# Nanobody design against a Flavobacteriales HMA domain-containing protein

The target was an HMA domain-containing protein from a Flavobacteriales bacterium.

Target sequence: MFSRLFHKGVWIALVLCSTVPVAAQEGRHQVQAVVDGVRSPQHAHQAAVLIRQLPGVDMGRVDHNTRNLLLHLDPASPVTQAQLEQVIAPLGMSLRCYRRGPIDGTPFRHLDPRTCGQAPADR

Starting nanobody, numbered sequentially along the chain: EVQLVESGGGLVQAGGSLRLFCAASGFSISSYSMAWLRQAPGKRREWVALILSSGLIIYADSVKDRFTISRDNAKNTVSLQMNSLKPEDTAIYFCARVNPDGQYLWGQGTQVTVSS

Folding the sequences together gives this model.
């Protein structure tokens, strides 16, 4: 059995100067919070549209039923809780239980709006 | 063609002031959120100020009370007034249009250098 392989010998100096972008090696961050004052799915969508305009936000969601906010953002994003609150305050919304950290494959869990932000009285 | 052109950068002493301008063409700034960002040597680009299409203004904490973003819809320009400048404010400053999907359209940038 004779198999014919026809190849053109091309000298391609593939200089794989694979400059891996520094940003691609850094994991993304996740922001999670409870949103108070969400009145409808349309109201939640209005907040999400504004939040997605913030620097370094790749994904932003506000869920009317769970009242959870979820963002994915660049680790270098300067977005703070105070800035998120300024964005959504004209919609009558505010945040509790804000947390930001790297996305590390931990299964996502919603914050419980009933227990989140219950600060014990300072005793 | 959609373009953003920054101007007004330069060398200034610490404690001084500088005003940056961003001229937009090919679109109306009144229809978009507009931003100023900056990139210092060896650092990633960071945002400085955002003015939403609604008129709401948000500043990075590091520049709050020192910098003022404004827009002039009639001239189709965005400005950044920078007061009480510090050496840490040295950077290339970029004007950006924020698209509804969250992507940015950038200008070429203008250099600001603050000397002690």
């Amino acid at each position: 059995m004779f198999s014919r392989l026809f190849h053109k010998g091309v000298w391609i100096a593939l200089v794989l100067c694979s400059t891996v972008p520094v940003a691609a090696q850094e994991g993304r961050h996740q922001v999670q919070a409870v949103v108070d004052g969400v009145r409808s799915p349309q109201h939640a969508h209005q907040a999400a549209v504004l939040i997605r305009q913030l620097p370094g936000v790749d994904m932003g969601r506000v869920d009317h039923n769970t009242r959870n906010l979820l963002l994915h953002l660049d680790p270098a994003s300067p977005v703070t809780q105070a800035q998120l609150e300024q964005v959504i305050a004209p919609l009558g919304m505010s945040l509790r239980c804000y947390r930001r950290g790297p996305i590390d494959g931990t299964p996502f869990r919603h914050l419980d709006p009933r227990t989140c932000g219950q600060a014990p009285a300072d005793r | 063609e959609v373009q953003l052109v920054e101007s007004g950068g330069g060398l200034v002493q610490a404690g001084g002031s500088l005003r940056l301008f961003c001229a937009a063409s090919g679109f109306s700034i009144s229809s978009y959120s507009m931003a100023w960002l900056r990139q210092a040597p060896g650092k990633r680009r960071e945002w400085v100020a955002l003015i939403l299409s609604s008129g709401l203004i948000i500043y990075a904490d590091s520049v709050k009370d020192r910098f003022t973003i404004s827009r002039d819809n009639a001239k189709n320009t965005v400005s950044l007034q920078m007061n009480s400048l510090k050496p840490e404010d040295t950077a290339i400053y970029f004007c950006a249009r924020v698209n509804p999907d969250g992507q940015y359209l950038w200008g070429q940038g203008t250099q600001v250098t603050v000397s002690s």

Everything said here about structures and binding comes from computational prediction rather than measurement.

## The loops facing target Val87 and Gln53

The first step changed nanobody Leu56 to Ile, Ile58 to Thr and Gly102 to Ala. In CDR2, Leu56 had rested on target Val87 and Pro90, and Ile58 on Gln83 and Val87; in CDR3, Gly102 grazed Arg52 and Gln53. The variant ranked worse and could not be docked reliably. Threonine may have offered too little nonpolar surface, but no mutation was isolated.

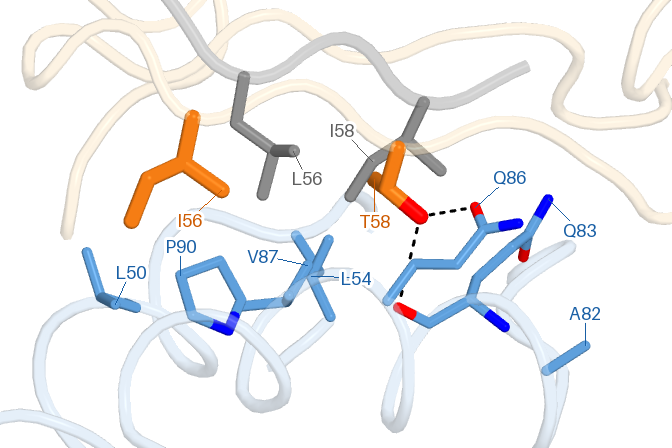
Ile58 to Thr and Leu56 to Ile near target Gln83, Val87 and Pro90, with old side chains gray, new ones orange and target residues blue. Throughout, dashed lines are the polar contacts of just the one model drawn; the description keeps to bonds found in a majority of the models.

Next came Ser33 to Arg and Tyr104 to Glu. Ser33, in CDR1, had hydrogen-bonded to target Gln53, while Tyr104 brushed Gln53, Leu54 and Pro55. The pair was predicted to impair binding, and the binding mode became uncertain. A long arginine probably could not reproduce serine's short hydrogen bond.

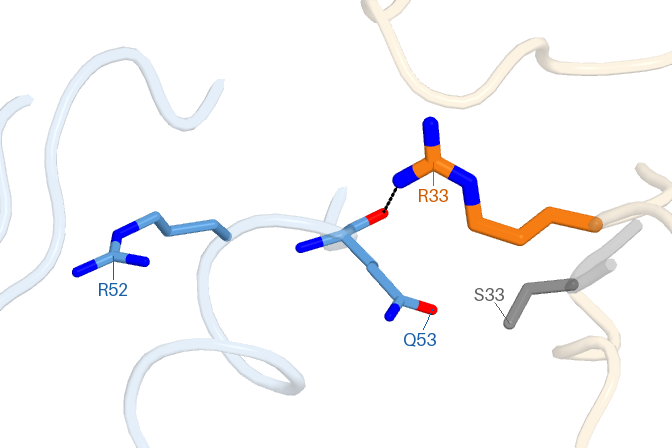
Ser33 to Arg beside target Arg52 and Gln53.

Ile58 to Tyr, Val98 to Leu and Gly102 to His then enlarged three residues: Ile58 against target Gln83 and Val87, Val98 against Gln53, and Gly102 near Arg52. This design underperformed in silico, with no dependable pose, perhaps through crowding.

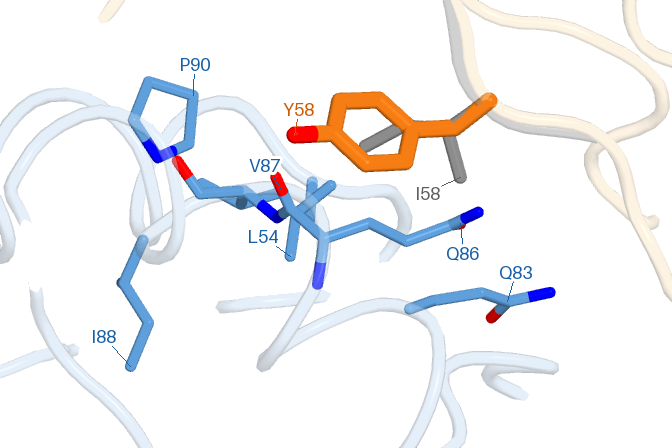
Ile58 to Tyr, overlaid on the earlier pose, near target Gln83, Gln86 and Val87.

Still on the starting design, CDR2 Leu52, which only just reached target Leu50 and Gln53, became Phe. This was predicted to improve binding and was kept. The ring lay against target Leu50, Gln53 and Val87, apparently bridging two helical stretches that leucine had not spanned.

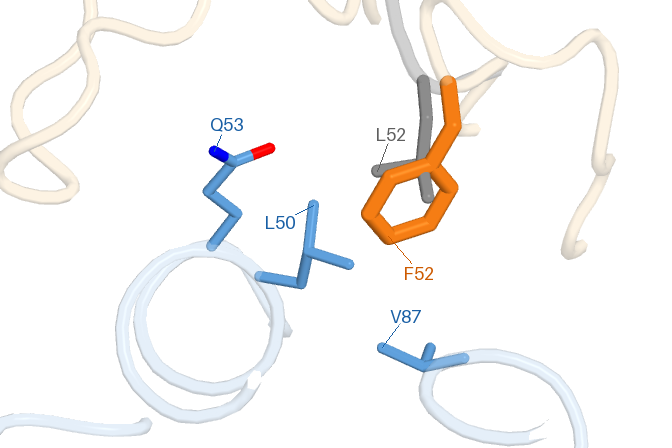
Leu52 to Phe among target Leu50, Gln53 and Val87.

Pro100 to Ser altered a CDR3 residue in faint contact with target Val49 and Gln53. It was predicted to be harmless, but with no gain it was set aside. Serine remained peripheral, now also skimming Arg52. The pose shifted, bringing framework Trp47 against target Gln83 and the Ile57 backbone into a hydrogen bond with Gln86.

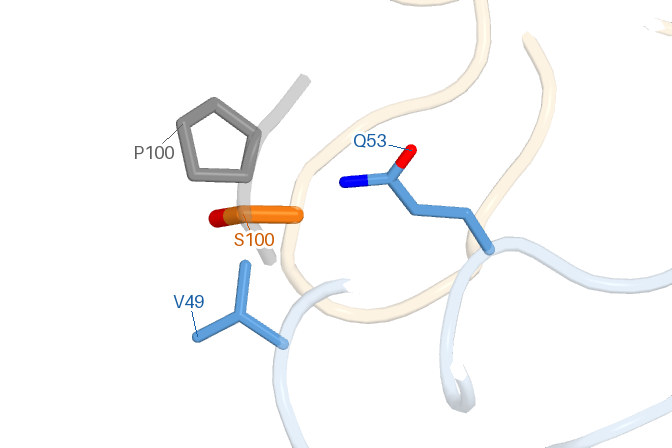
Pro100 to Ser near target Val49 and Gln53.

## CDR2 along the target's Gln83 helix

In the best design so far, Leu56 sat on target Gln86 and Val87, and Ile58 on Gln83. Changing Leu56 to Val and Ile58 to Leu outperformed it in silico, and both were carried forward. The partners stayed the same, so the contacts did not explain the gain; a subtly better fit was possible.

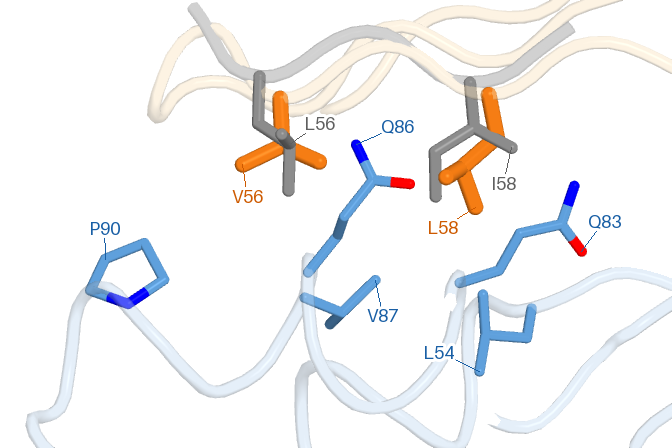
Ile58 to Leu and Leu56 to Val along target Gln83, Gln86 and Val87.

The following step combined Ser33 to Gly, Leu58 to Lys and Tyr59 to Trp. Ser33 had bonded to target Gln53, Leu58 had leaned on Gln83, and the Tyr59 backbone had hydrogen-bonded to Gln83. The result ranked far worse and gave no credible complex. Losing the serine hydroxyl and placing a charge at a packing position were both plausible causes.

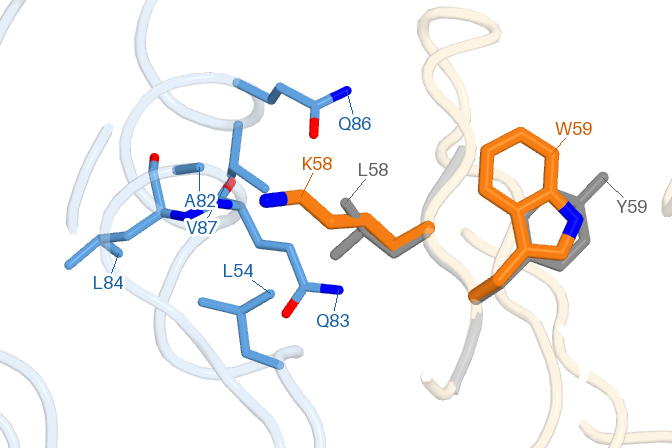
Leu58 to Lys and Tyr59 to Trp, overlaid on the earlier pose, near target Gln83 and Val87.

Ile57, at the fringe of target Gln86, was changed to Pro, and Leu58, on Gln83, to Gln. The pair was predicted to be very harmful, leaving the nanobody's placement unresolved. Proline removes a backbone NH and may have distorted the strand, while glutamine made its neighbor polar.

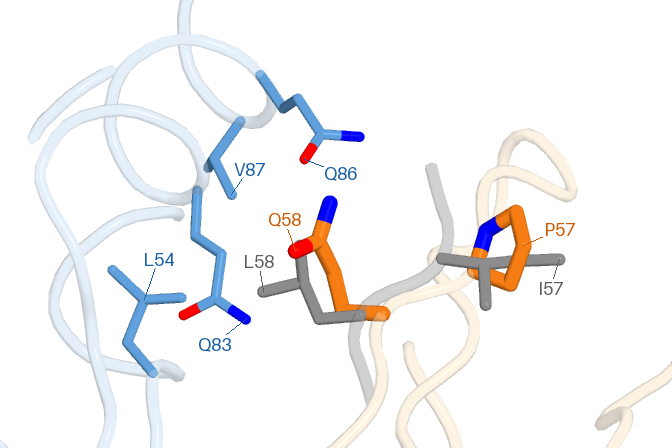
Leu58 to Gln and Ile57 to Pro, overlaid on the earlier pose, near target Gln83 and Gln86.

Nanobody Leu50 to Val came with Val56 to Tyr and Tyr59 to Asn. The old residues had, respectively, grazed target Gln53 and Pro55, covered Gln86 and Val87, and bonded through the backbone to Gln83. This variant ranked far worse, again without a trustworthy pose. Tyrosine may have been too bulky at 56.

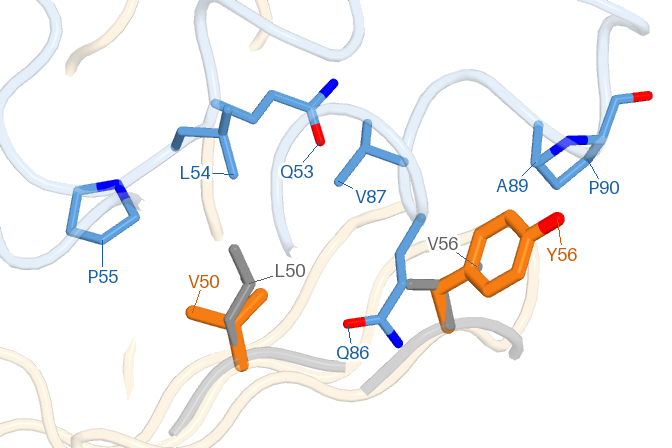
Val56 to Tyr and Leu50 to Val, overlaid on the earlier pose, near target Gln53, Pro55 and Val87.

Another step changed nanobody Leu50 to Trp, Leu58 to Phe and Asn99 to Phe. Leu50 and Asn99 had lain loosely by target Gln53, and Leu58 against Gln83. The design underperformed in silico. Trp50 bonded to the target's Gln53 backbone and met Leu54 and Pro55, Phe58 reached Leu54, Gln83 and Val87, and Phe99 found no stable partner. However, the pose moved, pulling Phe52 off target Leu50 and Val56 off Gln86 and Val87. The new rings seemed to gain contacts at their neighbors' expense.

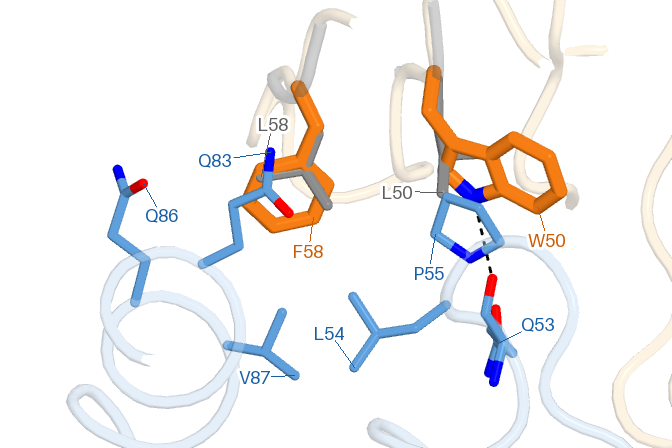
Leu58 to Phe and Leu50 to Trp near target Gln53, Pro55 and Gln83, with the old binder overlaid on the new pose.

Leu58, against target Gln83, was then changed to Pro alone. This was predicted to impair binding severely. Proline still met Gln83, but the pose shifted, suggesting that the strand's backbone geometry mattered as well as the contact.

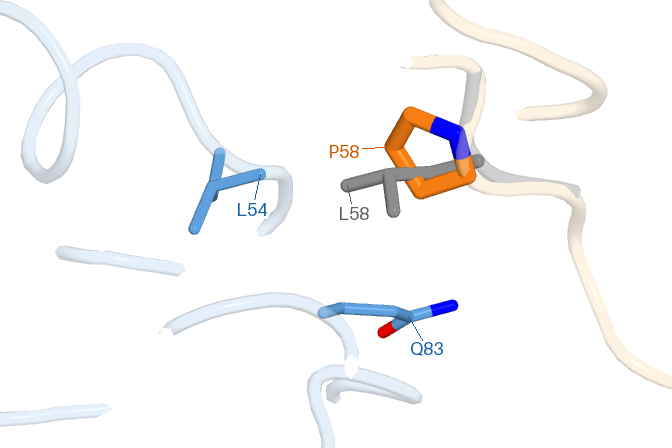
Leu58 to Pro near target Leu54 and Gln83, with the old binder overlaid on the new pose.

## CDR2 and CDR3 around target Leu50 and Gln53

Phe52 to Leu was paired with Pro100 to Asp. Phe52 now spanned target Leu50, Gln53, Leu54 and Val87, while Pro100 skimmed Val49 and Gln53. The ranking hardly changed, and neither mutation was kept. In a shifted pose, Leu52 held only Val87, Asp100 grazed Gln53, and Tyr59 lost its bond to Gln83. These losses did not explain the even result, which cautioned against calling phenylalanine indispensable.

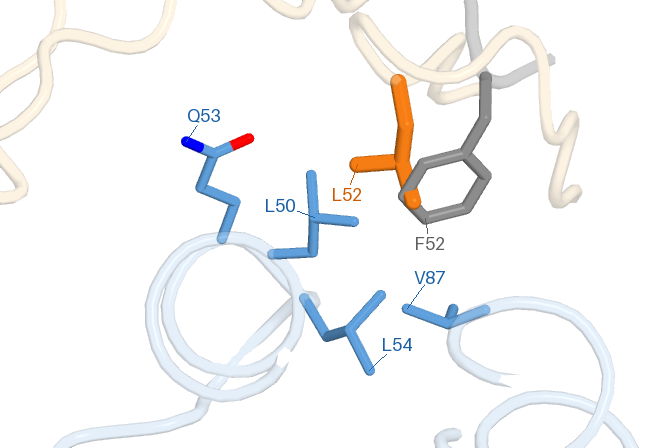
Phe52 to Leu among target Leu50, Gln53, Leu54 and Val87.

Nanobody Leu50 to Asn, Val98 to Asn and Asn99 to Met all concerned target Gln53, which Val98 had pressed against and the other two had brushed. The combination was predicted to be harmful. Both new asparagines hydrogen-bonded to the Gln53 backbone, while Met99 stayed marginal. The pose shifted, however, separating Ser33 from target Gln53, Phe52 from target Leu50, and Tyr59 from target Gln83. The new bonds apparently did not repay those losses.

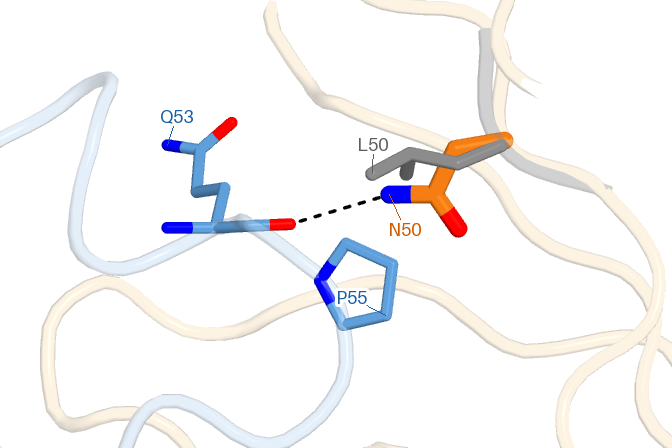
Leu50 to Asn beside target Gln53 and Pro55, with the old binder overlaid on the new pose.

Val56, on target Gln86 and Val87, became Met, while Asn99, near Gln53, became His. The pair ranked about the same and was not adopted. Met56 retained Val87 and His99 remained peripheral, though Phe52 lost target Leu54 and Leu58 lost Gln83. A flexible nonpolar residue seemed acceptable at 56.

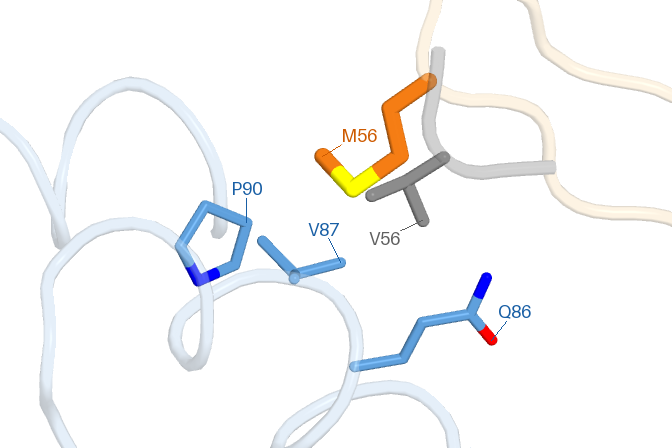
Val56 to Met near target Gln86, Val87 and Pro90.

Ser54 to Thr, Pro100 to Ser and Asp101 to Phe came next. Neither Ser54 nor Asp101 had a consistent partner, and Pro100 lightly touched target Val49 and Gln53. The variant ranked far better and became the best design so far. Thr54 settled against target Leu50, plausibly through its added methyl group. Ser100 stayed peripheral, as when tried alone, and Phe101 made no lasting contact. Removing aspartate's charge or reshaping CDR3 might also have helped, so no single mutation could be credited.

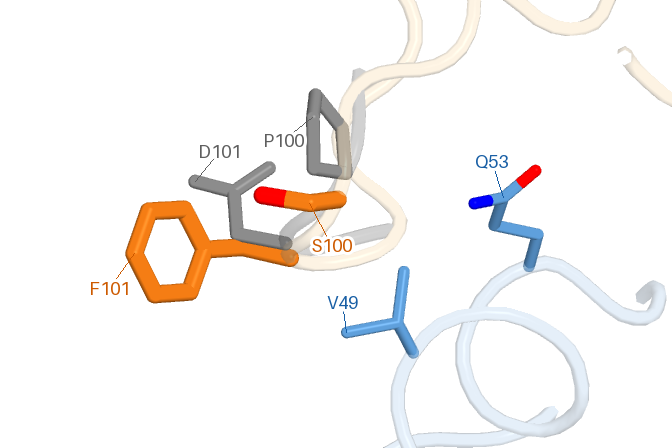
Pro100 to Ser and Asp101 to Phe near target Val49 and Gln53.

In that design Val56 rested on target Gln86 and Pro90, and it was changed to Gly. The variant underperformed badly in silico. Glycine made no steady contact, and Phe52 lost target Leu54 while Thr54 lost target Leu50. A new Ile57 backbone bond to Gln86 and a Leu58 contact with Val87 did not compensate. The side chain at 56 probably helped seat the whole loop.

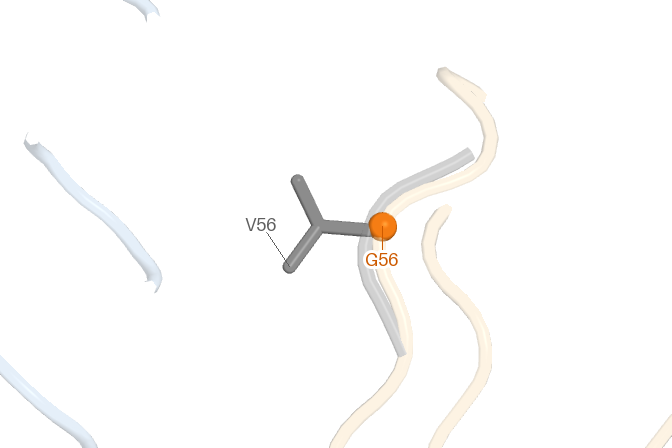
Val56 to Gly, with the old binder overlaid on the new pose and no target residue close enough to draw.

## The interface as a whole

The best design overall carried Leu52 to Phe, Ser54 to Thr, Leu56 to Val, Ile58 to Leu, Pro100 to Ser and Asp101 to Phe. It ranked far better than the start, with a confidently predicted interface.

Final sequence: EVQLVESGGGLVQAGGSLRLFCAASGFSISSYSMAWLRQAPGKRREWVALIFSTGVILYADSVKDRFTISRDNAKNTVSLQMNSLKPEDTAIYFCARVNSFGQYLWGQGTQVTVSS

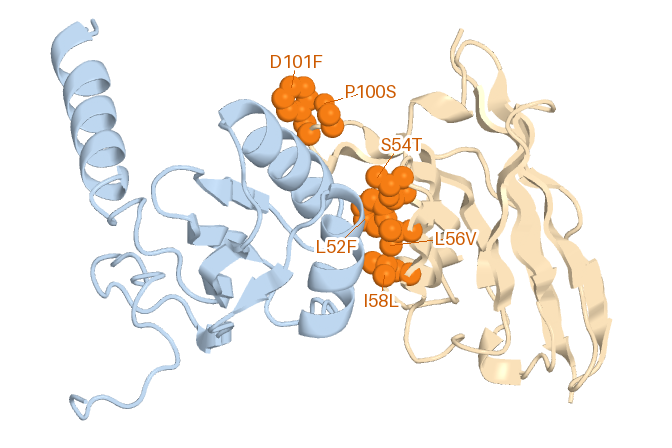
The final complex, with the target pale blue, the nanobody pale orange and the changed side chains as orange spheres.

The predictions favored covering the target's two helical stretches with a largely nonpolar CDR2. That meant Phe52 across target Leu50, Gln53, Leu54 and Val87, small Thr54 on target Leu50, and medium aliphatic residues at 56, against Gln86 and Pro90, and at 58, against Gln83 and Gln86. Framework Trp47 covered target Pro55 and Pro78. Target Gln53 was the polar focus, with a hydrogen bond from Ser33, another to its backbone from Tyr104, and Val98 alongside.

The predictions argued most directly against glycine at 56 and proline at 58. Polar, charged or aromatic residues at 58, and replacements for Ser33, also fared poorly, though only in combinations. New contacts around nanobody position 50 were not favored when they came at the cost of the existing CDR2 fit.